Swapping side chains on a minibinder against a Methyloversatilis globin

The target is a bacterial-like globin family protein from Methyloversatilis: MTSGATRPPSMFQQIGGEAPLRRLVNAFYDIVETHPDGAPVHALHQHGFGVAHLREAQFEFLCGFLGGPRYYAERMGHANLRQMHAHVAISQEEIVSWLRCMVHAIEATDIPMDVAPKLMQHLTRAAEALKNRP

The starting design is an 89-residue minibinder: MKSVVKYPSTSGFFELLKEFREFLRGIPELYKGNEIARELVIKYRDLLQKNAEKIKTALLEKADPEEKIKILKRFKEFKKDLKEDLKIA

The predicted pose of the binder on its target:
Amino acid sequence: MTSGATRPPSMFQQIGGEAPLRRLVNAFYDIVETHPDGAPVHALHQHGFGVAHLREAQFEFLCGFLGGPRYYAERMGHANLRQMHAHVAISQEEIVSWLRCMVHAIEATDIPMDVAPKLMQHLTRAAEALKNRP
Amino acid sequence: MKSVVKYPSTSGFFELLKEFREFLRGIPELYKGNEIARELVIKYRDLLQKNAEKIKTALLEKADPEEKIKILKRFKEFKKDLKEDLKIA
């Protein structure tokens, strides 16, 4: 059996699982609502389907995205980022705002220091998939 | 009571720094936009530098004098290289 050799831990495992990820998501949304860097994302959220649901939905999505439990996909039948945001205009401004807020959230929480750069690489790819305007 | 933070070995630390620098150099190509690439590189550079200083400090606390000299030299080289990467973005 060679299939089990040298399998690296998932990003979800490296972060420390659900509790640290939930703290990260909560910090992120707090920053979106209060920090100047978050203003474009905050405005987008206020025109959407309510801020309270966004924390849980993003937590569920990120769990699966990072290699943990696929809560969002199991509940919604898919985890397609573009489909999730099809009715929301997302430009470069919102993408930059989102990523800057995520850096602040990482700095404000217990994400391991040797994991944080790798996490940002993964999140940059996710954010790029959301852009649907110039 | 401070919890013990898990840190990489000295060689793992510098490999992490190398990997992240390679990622930063790819951002302008990935986004094509001058402004978003610059903002992201600055933000990511700050994140990396802050974490790297903390890890460097922890490694120095456990290193013997000869190893400390090697760590400090390699870290100085990293900071110089990172500054050059920023000029590209």

The site is a mostly helical stretch of the target from Gln92 to Lys131, mixing hydrophobic, polar and charged side chains. All structures and binding outcomes here are computed predictions, not laboratory measurements. Each candidate is made from and compared with the working design, the best so far. At first that is the starting design, which has no reliable placement on the target.

Problem: What does F23H + E39D do in binder helices 1 and 2?

Solution: The pair is predicted to be neutral and is dropped. With a more polar ring and a shorter acid, the binder still lacks a dependable pose, leaving no contacts to interpret.

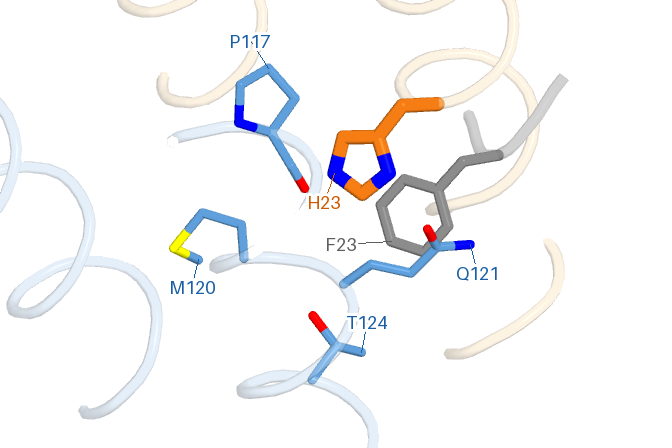
F23H, with the old side chain gray, the new one orange, and target Pro117, Met120, Gln121 and Thr124 blue. Here and below, any dashes link polar atoms that lie close in one sampled model; only those that persist from model to model count as bonds in the text.

Problem: How does K54H in helix 2 fare?

Solution: Predicted binding is about the same, so Lys54 stays. Trading a flexible, positive side chain for a compact ring leaves the binder's placement unresolved.

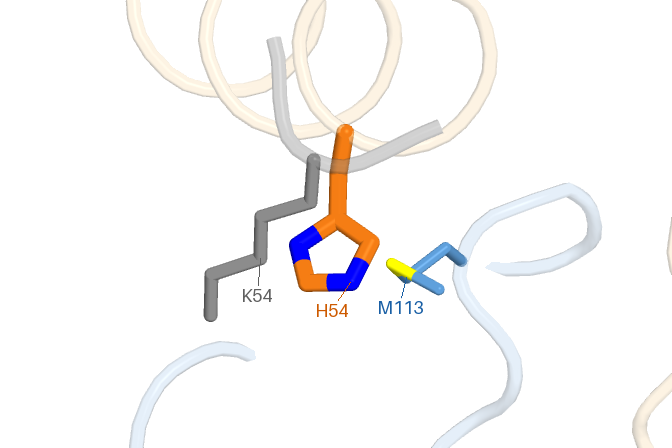
K54H beside target Met113.

Problem: What follows from Y31F, in a binder loop?

Solution: The candidate is predicted to bind better and becomes the working design. A credible pose appears, with Phe31 lying against target Gln92, Ile95, Val96 and Glu128 and making a backbone hydrogen bond to Gln92. Only a hydroxyl has gone, which suggests that this partly hydrophobic patch prefers a ring without a polar tip.

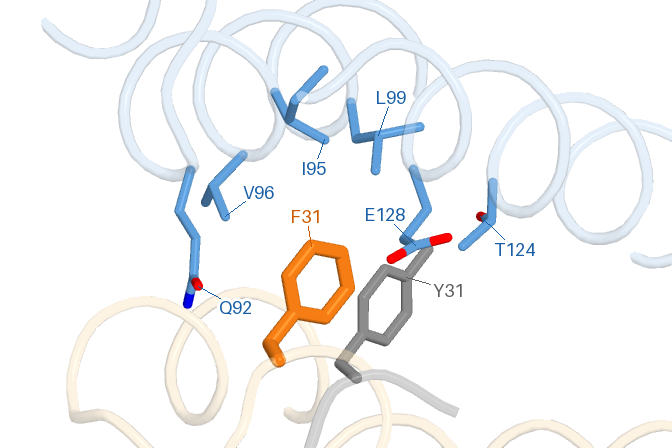
Y31F among target Gln92, Ile95, Val96, Leu99, Thr124 and Glu128.

Problem: What about F23Y + L24F in helix 1?

Solution: The predicted effect is strongly negative, and neither swap is kept. Beforehand, binder Phe23 rests on target Gln121 and Thr124, while Leu24 has no consistent contact. Afterward the binder cannot be placed with confidence. The added hydroxyl, the bulkier neighbor or both could be responsible.

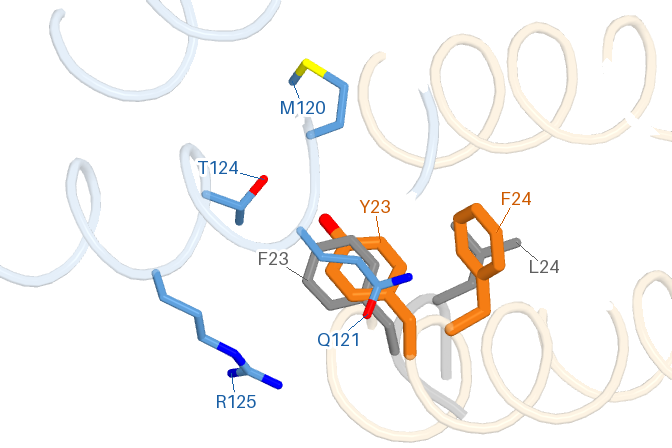
F23Y + L24F overlaid on the earlier pose, near target Met120, Gln121, Thr124 and Arg125.

Problem: Which way does I36Q + K43M in helix 2 go?

Solution: It is predicted to be beneficial, and both swaps carry forward. Binder Ile36 leans on target Val96, whereas Gln36 only grazes Val96 and Arg100. Met43 keeps the lysine's contacts with target Arg100 and Val103 and adds His104. Removing a positive charge beside an arginine plausibly helps, though the swaps are not tested separately.

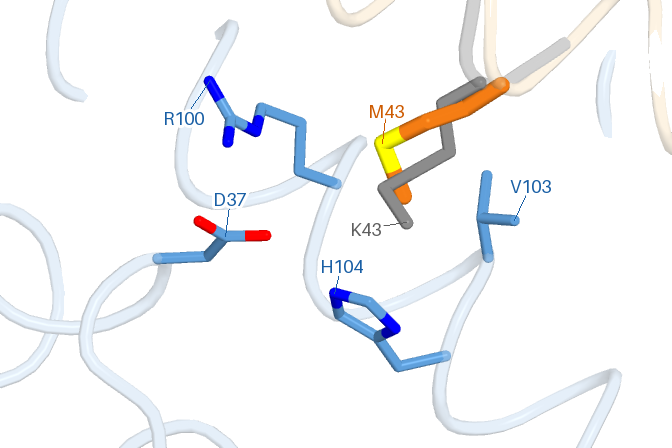
K43M with target Asp37, Arg100, Val103 and His104.

Problem: In the same helix, what comes of L40K + Y44L?

Solution: This candidate is predicted to bind far worse and is discarded. Binder Leu40 had covered target Leu99 and Arg100, while Tyr44 met Val103 and Met120 and hydrogen-bonded to Thr124. No reliable pose remains. Lysine probably suits that setting poorly, and leucine cannot replace the tyrosine's ring or hydroxyl.

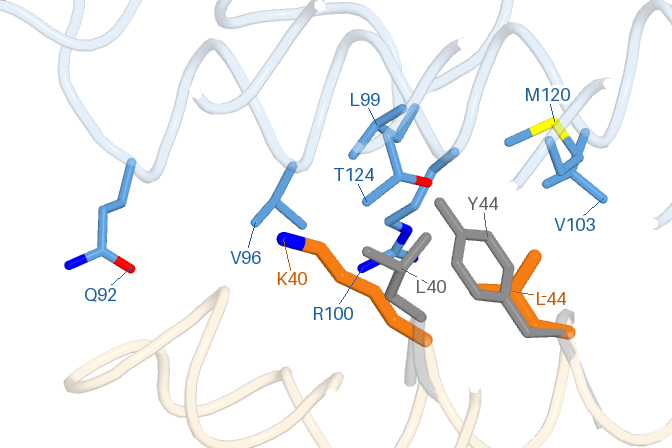
L40K + Y44L overlaid on the earlier pose, with target Leu99, Arg100, Val103, Met120 and Thr124.

Problem: How does F23Y + L30I, in helix 1 and a loop, turn out?

Solution: The predicted effect is positive, and both swaps are adopted. Where Phe23 touched target Gln121 and Thr124, Tyr23 meets Pro117, Met120 and Gln121. Ile30 retains the leucine's contact with target Glu128 and adds a backbone hydrogen bond to Gln92, while binder Pro28 settles against Thr124 and Glu128. Since tyrosine is accommodated here, L24F looks the likelier cause of the earlier setback, although the surrounding sequence differs.

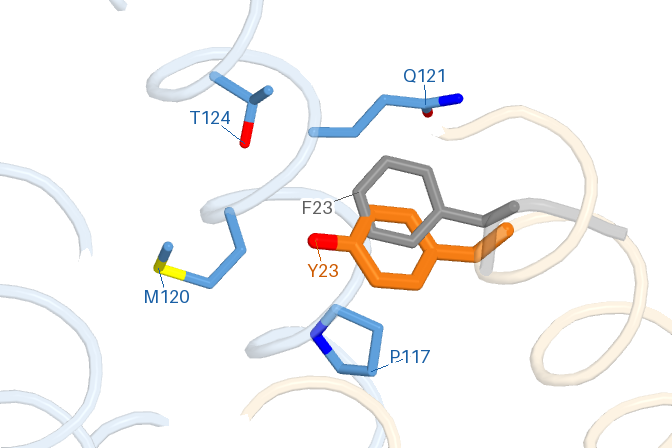
F23Y with the old binder overlaid on the new pose, near target Pro117, Met120, Gln121 and Thr124.

Problem: What happens with N34D + L40R, in a loop and helix 2?

Solution: The pair is predicted to be severely damaging and is left behind. Binder Asn34 had only brushed target Gln92, but Leu40 sat against Val96, Leu99 and Arg100. The pose now becomes uncertain. As with lysine, a positive charge at binder position 40 is the natural suspect, though neither case isolates it.

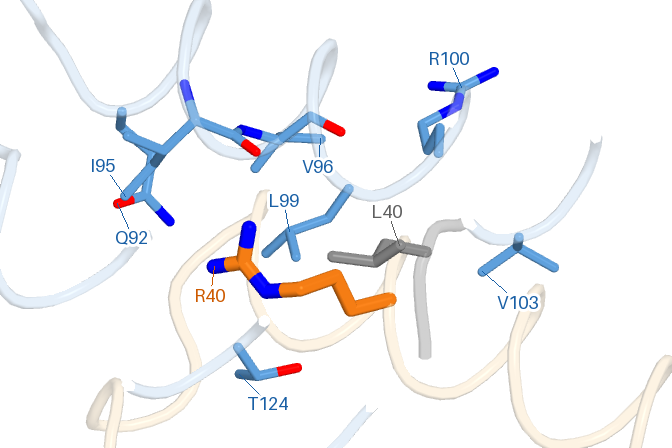
L40R overlaid on the earlier pose, among target residues including Val96, Leu99, Arg100 and Val103.

Problem: Farther along helix 2, what does L47R + K54Y do?

Solution: It is predicted to be highly deleterious, so the working design stands. There, binder Leu47 lightly touches target Ile106, Glu107, Ala116 and Met120, and Lys54 lies on Met113. The candidate has no trustworthy placement. Arginine may fit poorly in that largely nonpolar spot despite the nearby glutamate, but the tyrosine could also contribute.

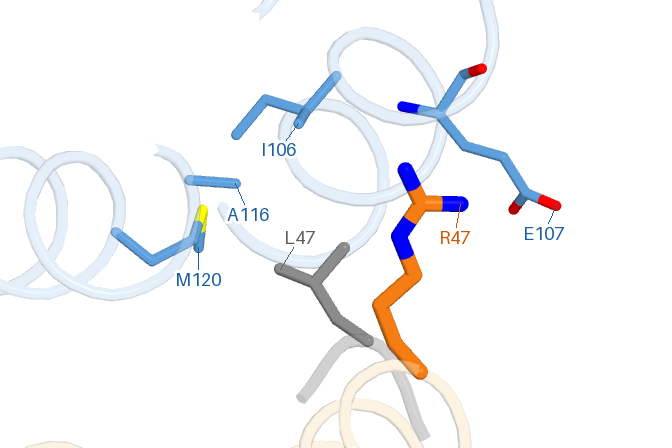
L47R with target Ile106, Glu107, Ala116 and Met120.

Problem: What is the effect of V4F, in the loop near the binder's amino terminus?

Solution: The candidate is predicted to bind worse, and Val4 stays. Valine has no lasting target contact, whereas Phe4 reaches target Pro9 and Gln14, outside the main site. These contacts do not explain the decline, but they show that touching more of the target need not help.

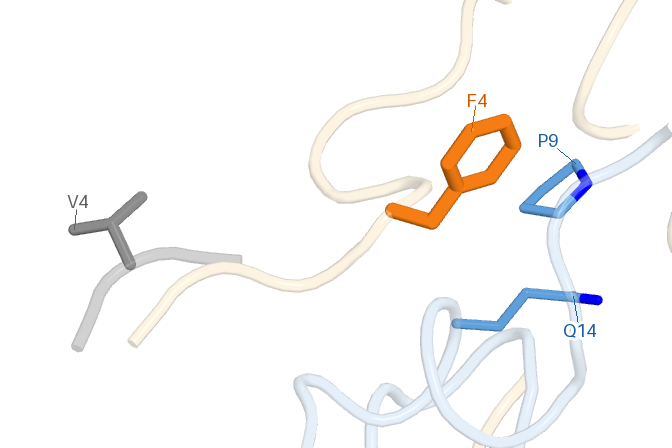
V4F with the old binder overlaid on the new pose, beside target Pro9 and Gln14.

Problem: Where does N34S + L48I, in a loop and helix 2, lead?

Solution: The pair is predicted to be advantageous and joins the working design. Locally little changes: binder residue 34 still skims target Gln92, and residue 48 still rests on Pro117. Elsewhere, binder Phe20 gains contact with target Asp114, and Leu47 sits more closely against Glu107 and Met120. The benefit may come from a subtle reseating, which cannot be assigned to either swap.

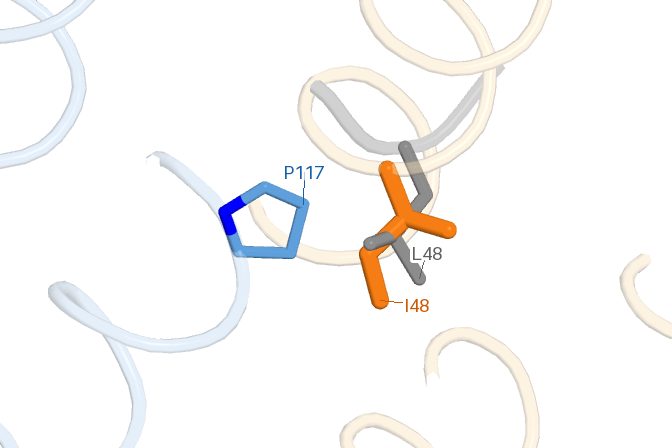
L48I beside target Pro117.

Problem: What does L40F do on its own in helix 2?

Solution: This candidate is predicted to bind better and takes over. Leu40 touched target Val96, Leu99 and Arg100; Phe40 gives up Val96 but extends to Val103, Met120 and Thr124. Binder Phe31 also gains contact with target Gln92, while Glu39 loses its salt bridge to Arg100. The larger ring seems to fill the hydrophobic space between target helices well enough to outweigh that loss.

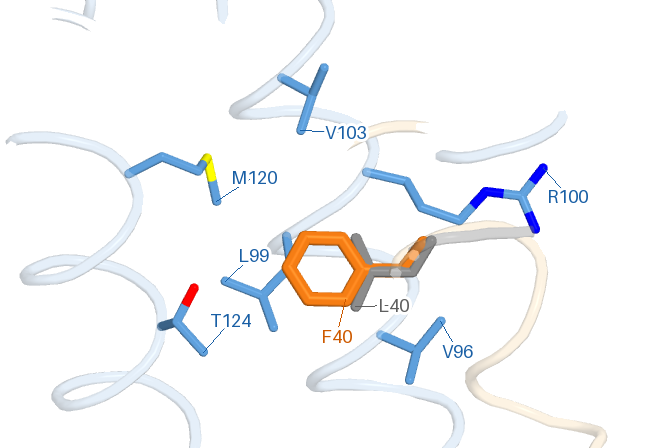
L40F among target Val96, Leu99, Arg100, Val103, Met120 and Thr124.

Problem: How about L16I in helix 1?

Solution: The swap is predicted to be tolerated, with no clear gain, and is not kept. Ile16 loses the leucine's contact with target Asp114, while binder Tyr44 picks up target Pro117. These changes may offset each other, or may simply matter little.

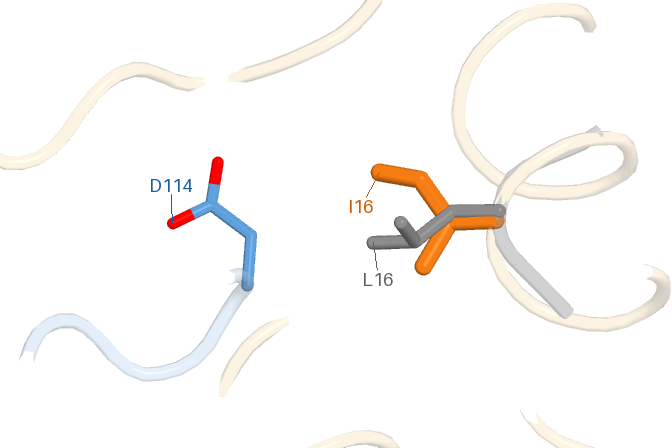
L16I near target Asp114.

Problem: What results from E39P + F40L in helix 2?

Solution: A large negative effect is predicted, and both swaps are rejected. Pro39 scarcely reaches target Arg100, which Glu39 lay against, and Leu40 keeps Leu99 and Arg100 but loses Val103, Met120 and Thr124. Binder Pro28 also loses its contacts and Ile30 its hydrogen bond, despite new contacts for Ile30, Phe31 and Asn51. Returning to leucine undoes a predicted gain, and proline probably adds to the cost by disturbing the helix.

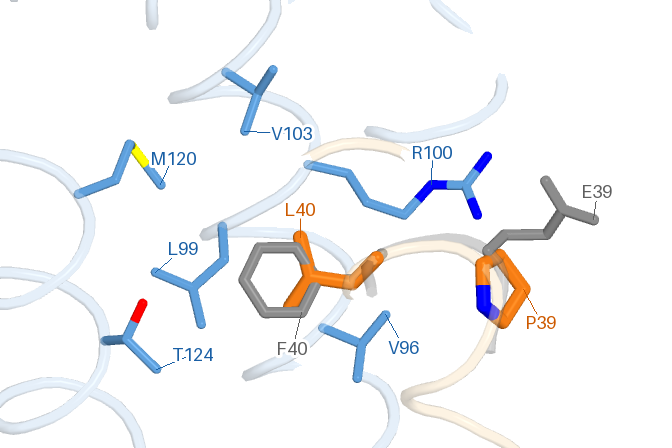
E39P + F40L with target Val96, Leu99, Arg100, Val103, Met120 and Thr124.

Problem: How does A37V + I48A, also in helix 2, fare?

Solution: The candidate is predicted to bind much worse and is set aside. Val37, like the alanine, only grazes target Gln92 and Val96, while Ala48 hardly reaches Pro117, where isoleucine had rested. The pose shifts: binder Leu16 and Phe20 leave target Asp114, Tyr23 trades Pro117 for Thr124, and Lys32 gains a backbone hydrogen bond to Gln92. Adding bulk at one point on the helix and removing it at another may tilt the binder.

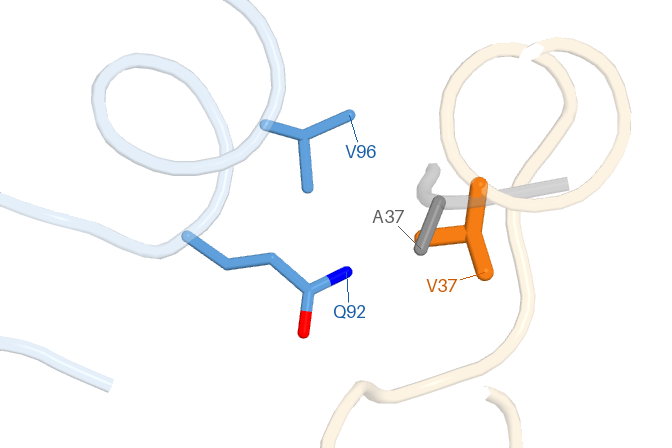
A37V beside target Gln92 and Val96.

Problem: What does M43R + N51D do in that helix?

Solution: It is predicted to be very damaging and is not carried forward. Binder Met43 had contacted target Arg100, Val103 and His104, and Asn51 had met Met113 and Pro117. Now no dependable pose emerges. Arginine may be repelled by target Arg100, and aspartate brings charge to a nonpolar patch, so either could be at fault.

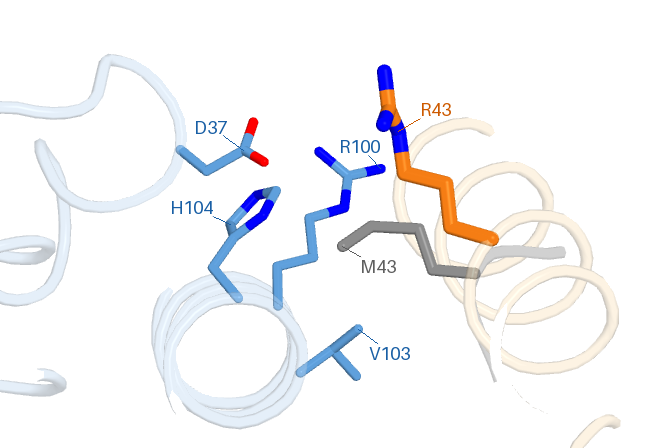
M43R with target Asp37, Arg100, Val103 and His104.

The best design overall carries F23Y + L30I + Y31F + N34S + I36Q + L40F + K43M + L48I. It has a confidently modelled interface and is predicted to bind far better than the start.

Its sequence is: MKSVVKYPSTSGFFELLKEFREYLRGIPEIFKGSEQAREFVIMYRDLIQKNAEKIKTALLEKADPEEKIKILKRFKEFKKDLKEDLKIA

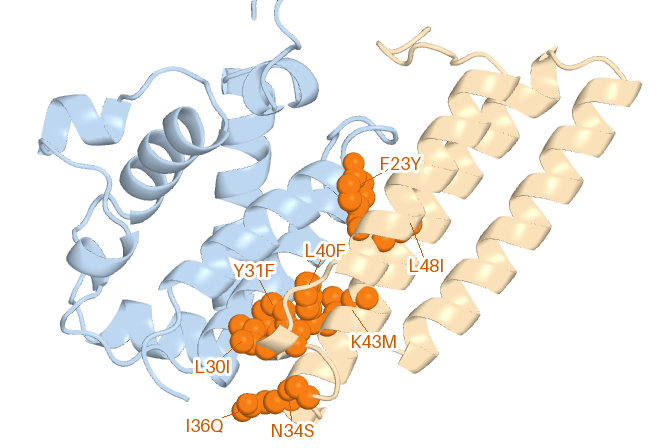
The whole final complex, with the target pale blue, the binder pale orange and side chains that differ from the start as orange spheres.

What, then, does this target want from a binder? The predictions favor a hydrophobic, aromatic center. Phenylalanines at binder positions 31 and 40 have the clearest support, each from a lone swap, and together cover target Ile95, Val96, Leu99, Val103, Met120 and Thr124.

Paired swaps suggest, less firmly, an uncharged methionine at binder position 43 beside target Arg100, tyrosines at 23 and 44 near target Pro117 and Gln121, and substantial aliphatic side chains at 47 and 48. Polar contacts line the modelled rim, where binder Ser34 and Ile30 hydrogen-bond to target Gln92, the latter through the backbone, and binder Lys50 forms a salt bridge with target Glu107.

The predictions disfavor candidates with positive charge at binder positions 40, 43 or 47, aspartate at 51, proline at 39, alanine at 48 or phenylalanine at 24, though each of those swaps comes with a partner. Phenylalanine at position 4, reaching outside the site, is predicted to be deleterious by itself.